# Substitutions in a minibinder against a Microbacteriaceae Rieske domain-containing protein

A loop lysine, approached by aromatic, aliphatic and acidic binder side chains alike, is the most distinctive residue of this site on a Rieske domain-containing protein from Microbacteriaceae. The binder is a helical miniprotein of 74 residues.

Target sequence, possibly a single domain of the protein: MVLPFPPDCPPDDAVSMEGTFYRLAVRGLAVDDSTTPACWLRPYETRKGDLYAKEHECAAHGLSLFGSKDDLDEARDINPRIAAKPVAAVTITTADGVLKHTPTDASASHHDWWTEPYDLIPEAIIIEAPREVA

Starting binder: MSSFFSNFEFYYWFLEDEIDEILKLVKNGNFEEVKEKIEKLVNSFGKYFSEKTLREMVEMILMFIENFMEKLKQ

Structure prediction before any mutation:
Amino acid sequence: MVLPFPPDCPPDDAVSMEGTFYRLAVRGLAVDDSTTPACWLRPYETRKGDLYAKEHECAAHGLSLFGSKDDLDEARDINPRIAAKPVAAVTITTADGVLKHTPTDASASHHDWWTEPYDLIPEAIIIEAPREVA
Amino acid sequence: MSSFFSNFEFYYWFLEDEIDEILKLVKNGNFEEVKEKIEKLVNSFGKYFSEKTLREMVEMILMFIENFMEKLKQ
Repeated sequence: MVLPFPPDCPPDDAVSMEGTFYRLAVRGLAVDDSTTPACWLRPYETRKGDLYAKEHECAAHGLSLFGSKDDLDEARDINPRIAAKPVAAVTITTADGVLKHTPTDASASHHDWWTEPYDLIPEAIIIEAPREVA
Repeated sequence: MSSFFSNFEFYYWFLEDEIDEILKLVKNGNFEEVKEKIEKLVNSFGKYFSEKTLREMVEMILMFIENFMEKLKQ
């Protein structure tokens, strides 16, 4: 069950954006499949979700998205578990919440997305199959 | 403050299996093995990630350890 955002969340510097973003999806989905709700679990909803520190609670309510599929390709080259996941594309409009650009060394195009409504399960389609072989 | 822990899902994708193993070692009190496993992880990922990113990954692991130990007290 998805919960409302904690106090002071989303961050004041998150802004509405629009465009196509990319996300790793759950295993077993094929190109042209629709994503499932399991693809859109916020970090606090995962099996380790109760282990987040309170000061990270806002971040744990956001979803990771990538502005460039190339970032996911690099990550998939490093880690076979990441390579085993298919890639989804999601089209975001300014009505779908707010995003913050949160780059790392591993991903210059990384964003956090706080959806509107807070429990949105977006419609998205698998555009790329996993690389993992046996 | 930077929201670098909001990138945490990305780091978690890299580290999920190692974190699972580390928490099992913590539950069993095998803290020397925890130290060795973190050191091995830092060496392995050091060729892909900056010192800043490695520190963030280690901080995430330590957060999970601390909160898991707190949970075990209850």

All structures are modeled, so every effect on binding is a prediction rather than a measurement. Each candidate is made from the parent, the best design so far, and compared with it.

## 1. F14N and F49Y

Together, F14N and F49Y are predicted to be neutral for binding. In helix 1, N14 gives up the phenyl ring's contacts with target A75 and I78 but adds a side-chain hydrogen bond to target N79. Binder loop residue Y49 now reaches target I78, so losses and gains may cancel. Neither substitution is kept.

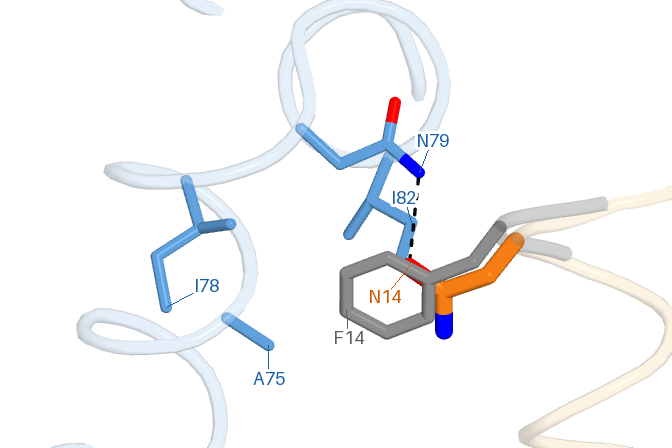
F14N beside target A75, I78, N79 and I82, with the old side chain gray, the new one orange and target residues blue. Only one of the repeated predictions is pictured each time, with dashes for its possible hydrogen bonds; the discussion ignores those that don't recur across predictions.

## 2. F5E and F14W

The F5E/F14W variant is expected to bind about as strongly as the parent. Binder loop residue E5 stays against target H56 and forms hydrogen bonds with it and with the target Y52 backbone. W14 covers target A75, I78, N79 and I82, as phenylalanine does, so the larger ring appears to find little new surface. The parent stands.

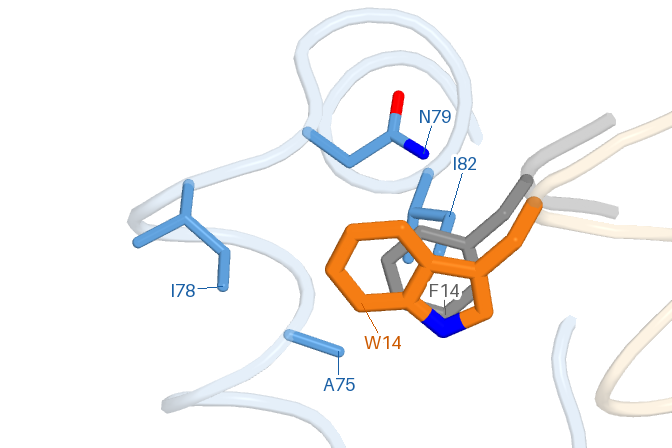
F14W with target A75, I78, N79 and I82.

## 3. Y12F

Against the parent, Y12F is computed to be roughly equivalent. This helix 1 ring loses its hydrogen bond to target K48 but still lies against the lysine, suggesting that the hydroxyl is dispensable. The candidate is set aside.

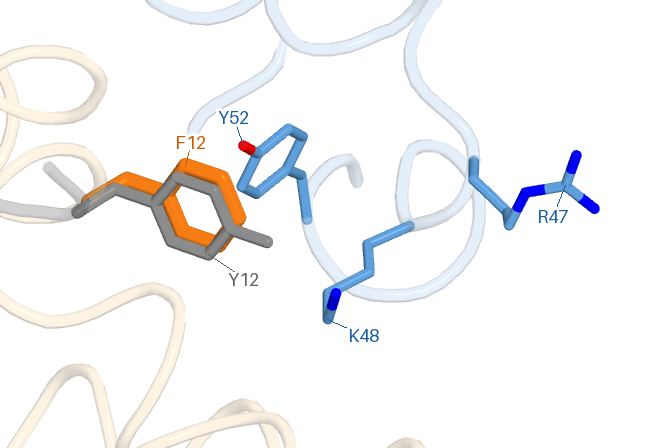
Y12F with target R47, K48 and Y52.

## 4. L23F

With L23F, the design is predicted to bind about as well as before. The helix 1 leucine touches target K48, and the ring extends to target L51 as well. The added nonpolar contact brings no evident benefit, and L23 stays.

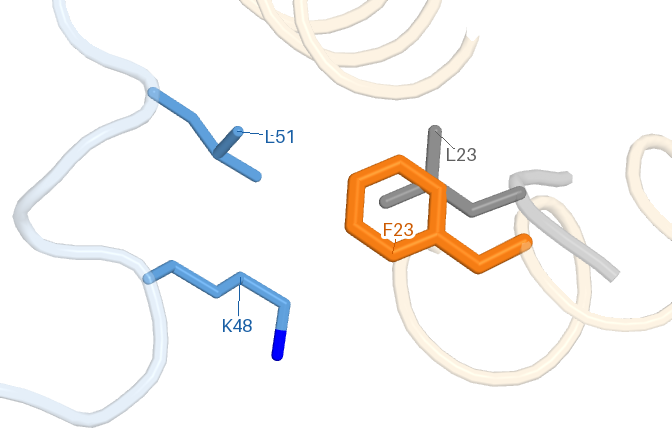
L23F with target K48 and L51.

## 5. N67R

N67R makes little difference to modeled binding. In helix 3, arginine still touches target L51 but exchanges a hydrogen bond to its backbone for contact with target A53. The trade appears even and is not carried forward.

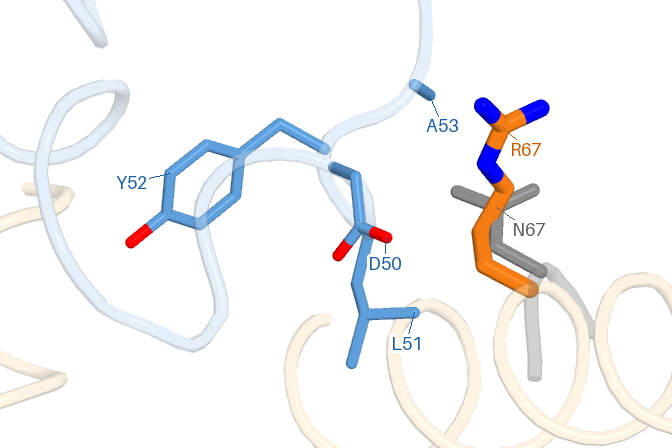
N67R with target D50, L51, Y52 and A53.

## 6. F5L

The F5L variant is expected to bind about as strongly as the parent. Leucine takes over the ring's contact with target H56, which binder F8 now also meets. Position 5 does not seem to need an aromatic residue. The parent is unchanged.

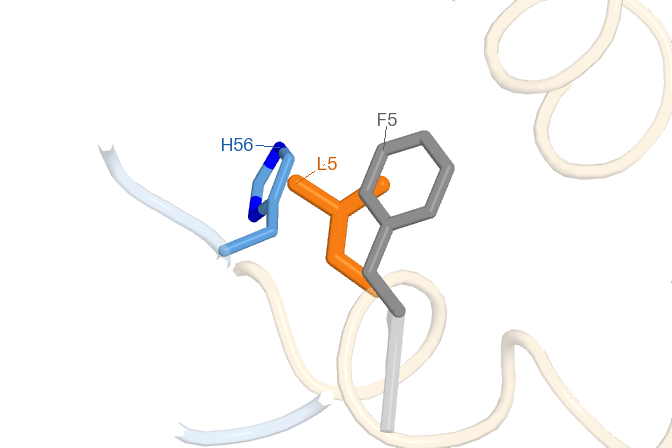
F5L with target H56.

## 7. F5T

Compared with the parent, F5T is about equal in predicted binding. Phenylalanine rests against target H56, whereas threonine only grazes H56 and A59. This suggests that the side chain at position 5 contributes little. The substitution is not adopted.

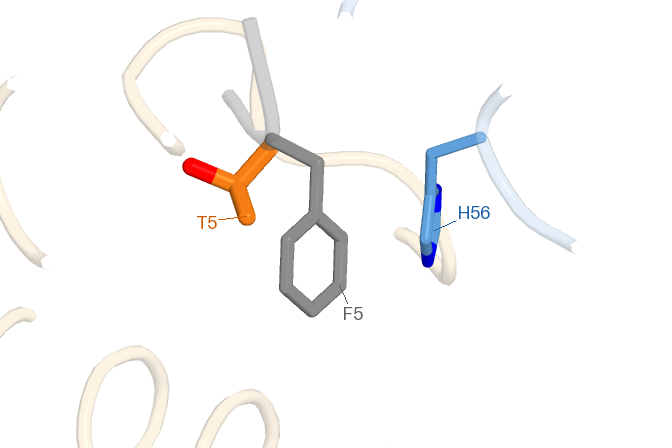
F5T with target H56.

## 8. L23K and M63F

With L23K and M63F, the design is predicted to bind worse. K23 leaves target K48 for a salt bridge with target D50, while F63 in helix 3 keeps target A53 but loses Y52. Binder Y12, I19 and D20 also lose interactions with target K48, although binder F8 and E9 gain contact with it. Rearrangement around this lysine may be the cost, but neither substitution can be blamed alone. Both are dropped.

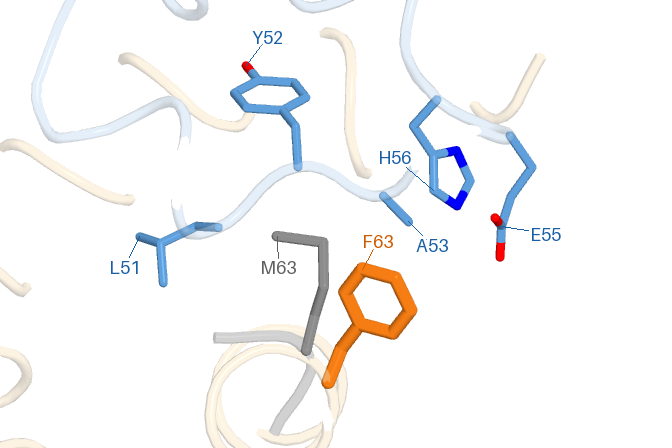
M63F with target L51, Y52, A53, E55 and H56.

## 9. Y12F and W13L

Y12F combined with W13L is a predicted gain for binding. F12 lacks the hydrogen bond to target K48 but now lies against P43 and T46 as well as the lysine. Its helix 1 neighbor L13 retains the tryptophan's contacts with target L24, S64 and F66 and gives up I82. Elsewhere, binder N7 loses hydrogen bonds, and binder E9 comes close to the like-charged target D112.

Because Y12F alone is neutral in candidate 3, the gain probably comes from W13L or from the pairing. A smaller side chain at position 13 may let the helix settle differently. This candidate becomes the parent.

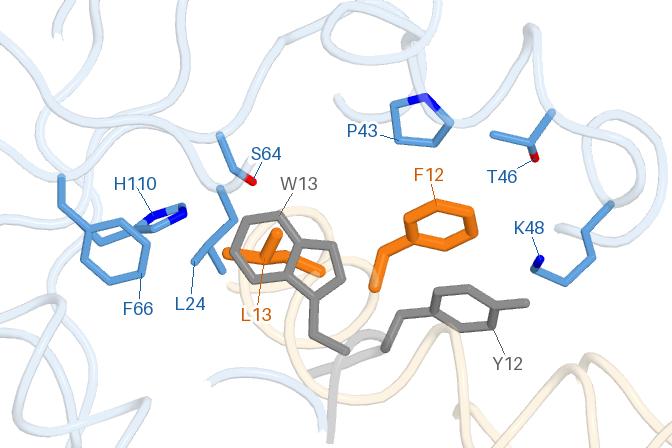
W13L and Y12F with target L24, P43, T46, K48, S64, F66 and H110.

## 10. D17N

The D17N variant is expected to bind more strongly. In the parent, this helix 1 aspartate touches target R81 and forms a salt bridge with target R27. Asparagine keeps only the R81 contact, while binder E16 switches its salt bridge from target K48 to K85. Removing a charge may let the neighboring acid pair more favorably, although the contacts do not clearly explain the gain. D17N is carried forward.

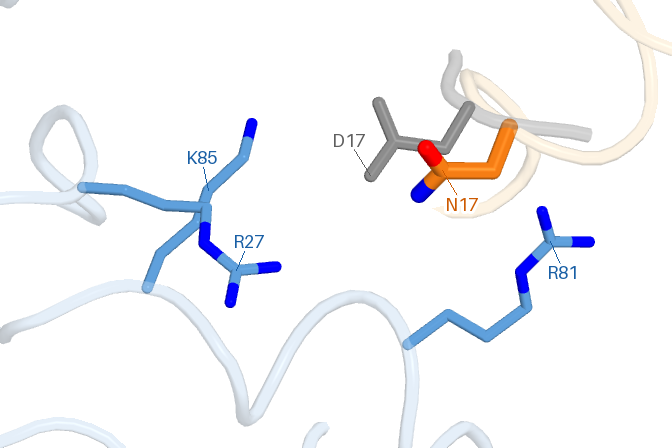
D17N with target R27, R81 and K85.

## 11. E9G

Against the parent, E9G is computed to be the stronger binder. The helix 1 glutamate lies against target A59, G62 and D112, hydrogen bonding to the G62 backbone but placing its negative charge near that of D112. Glycine gives up these contacts and makes a backbone hydrogen bond to target S64. Relief of repulsion and a closer approach of the helix plausibly outweigh glycine's low helix propensity. E9G joins the parent.

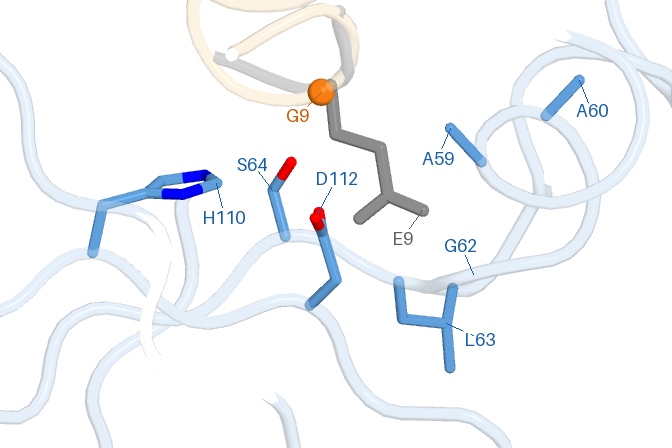
E9G with target A59, A60, G62, L63, S64, H110 and D112.

## 12. F49E

With F49E, the design is predicted to bind far worse. The loop phenylalanine spans target I78 and A106. Glutamate hydrogen bonds to the A106 backbone, but it loses I78 and sits near the acidic target D105. The salt bridge from binder E18 to target R81 also disappears. Lost nonpolar contact and charge repulsion likely compound each other, and F49 stays.

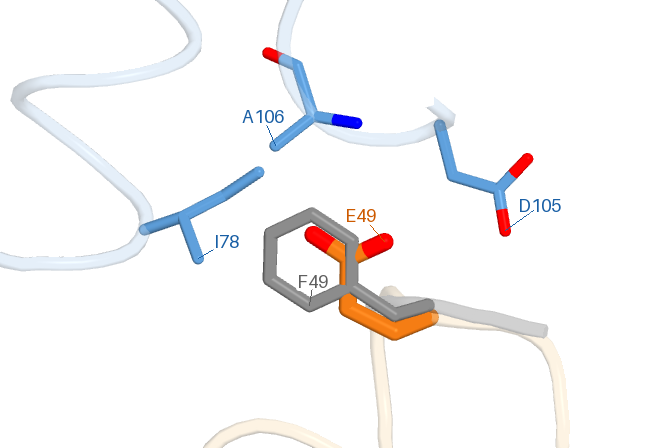
F49E with target I78, D105 and A106.

## 13. N7I

N7I is a loss for modeled binding. The loop asparagine hydrogen bonds to the backbone of target T102 and P103 and touches T104. Isoleucine preserves only the T104 contact, suggesting that this stretch of target backbone favors a polar partner. N7 is retained.

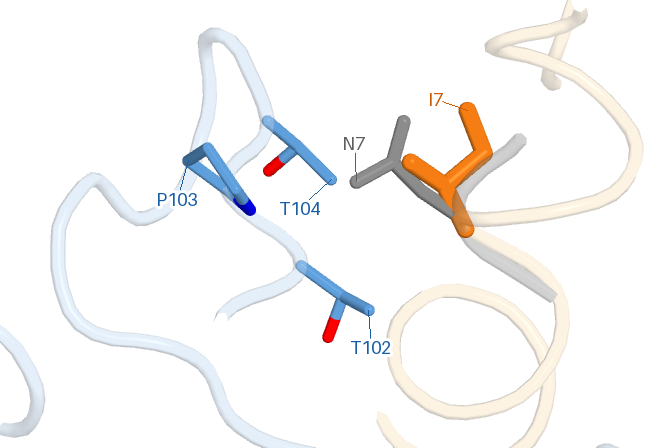
N7I with target T102, P103 and T104.

## 14. F10K

The F10K variant is expected to bind far less strongly. The helix 1 ring sits among target F66, T104, S107 and H110. Lysine loses F66 and S107 and hydrogen bonds to the target T102 and P103 backbone, while binder N7 loses its own bonds there. The substitution thus seems both to vacate an aromatic pocket and to displace a useful neighbor. It is discarded.

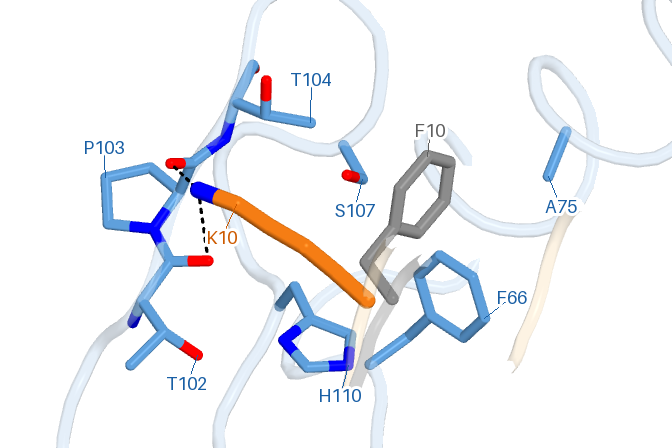
F10K with target F66, A75, T102, P103, T104, S107 and H110.

## 15. F64E

Relative to the parent, F64E is weaker in predicted binding. The helix 3 phenylalanine covers target K48 and L51, whereas glutamate only brushes L51 and Y52 and forms no salt bridge with the lysine. Binder L23 also loses touch with target K48. This patch appears to prefer nonpolar cover, and the parent stands.

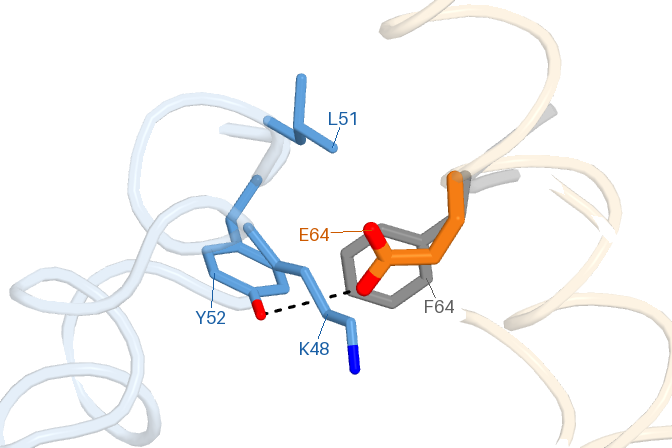
F64E with target K48, L51 and Y52.

## 16. F64Y

With F64Y, the design is computed to bind worse. Tyrosine keeps target K48 and L51 and adds Y52, but binder L23 again parts from target K48. The hydroxyl may be poorly accommodated, though the contacts alone do not settle the cause. F64 is retained.

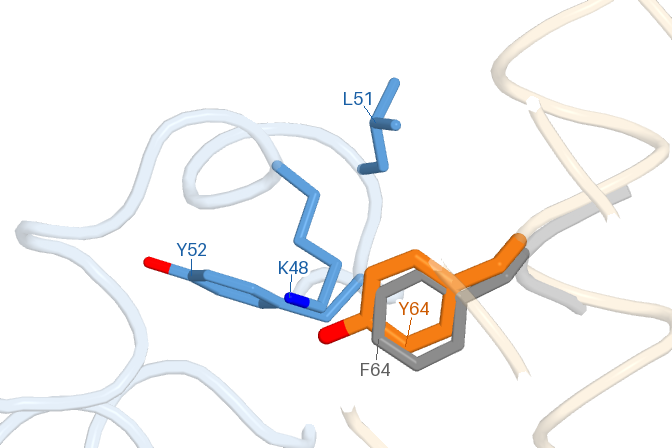
F64Y with target K48, L51 and Y52.

## Final design and target preferences

The best design overall is candidate 11, which carries E9G, Y12F, W13L and D17N. It is predicted to bind far better than the starting binder, and its interface is modeled with confidence.

Final binder: MSSFFSNFGFYFLFLENEIDEILKLVKNGNFEEVKEKIEKLVNSFGKYFSEKTLREMVEMILMFIENFMEKLKQ

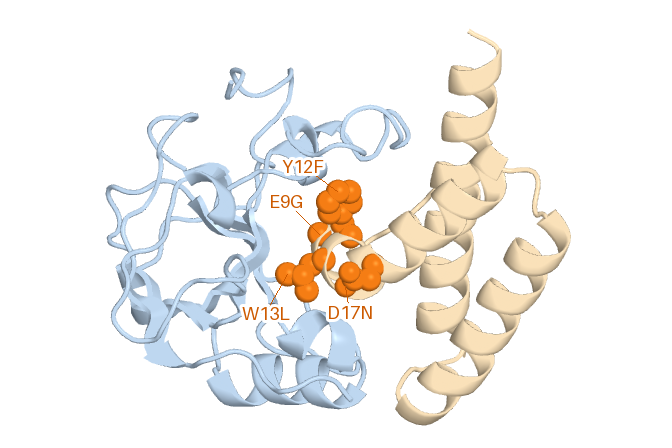
The final complex, with the target pale blue, the binder pale orange and side chains that differ from the start as orange spheres.

The predictions favor a largely nonpolar face on helix 1, supported by the loops and helix 3. Binder F10, against target F66 and H110, and binder F49, against target I78 and A106, appear most important, since a charged replacement at either causes a large predicted loss. Position 64 favors phenylalanine over glutamate or tyrosine beside target K48 and L51, and position 7 favors an amide that can bond to target backbone. Binder F8, F12 and F14 extend the aromatic surface, while position 5 tolerates varied side chains.

Along helix 1, the models prefer glycine at position 9, leucine at 13 alongside phenylalanine at 12, and neutral asparagine at 17. They disfavor acidic side chains near target D105 or D112, the L23K/M63F pair, and giving up the rings at positions 10 and 49 in return for new hydrogen bonds.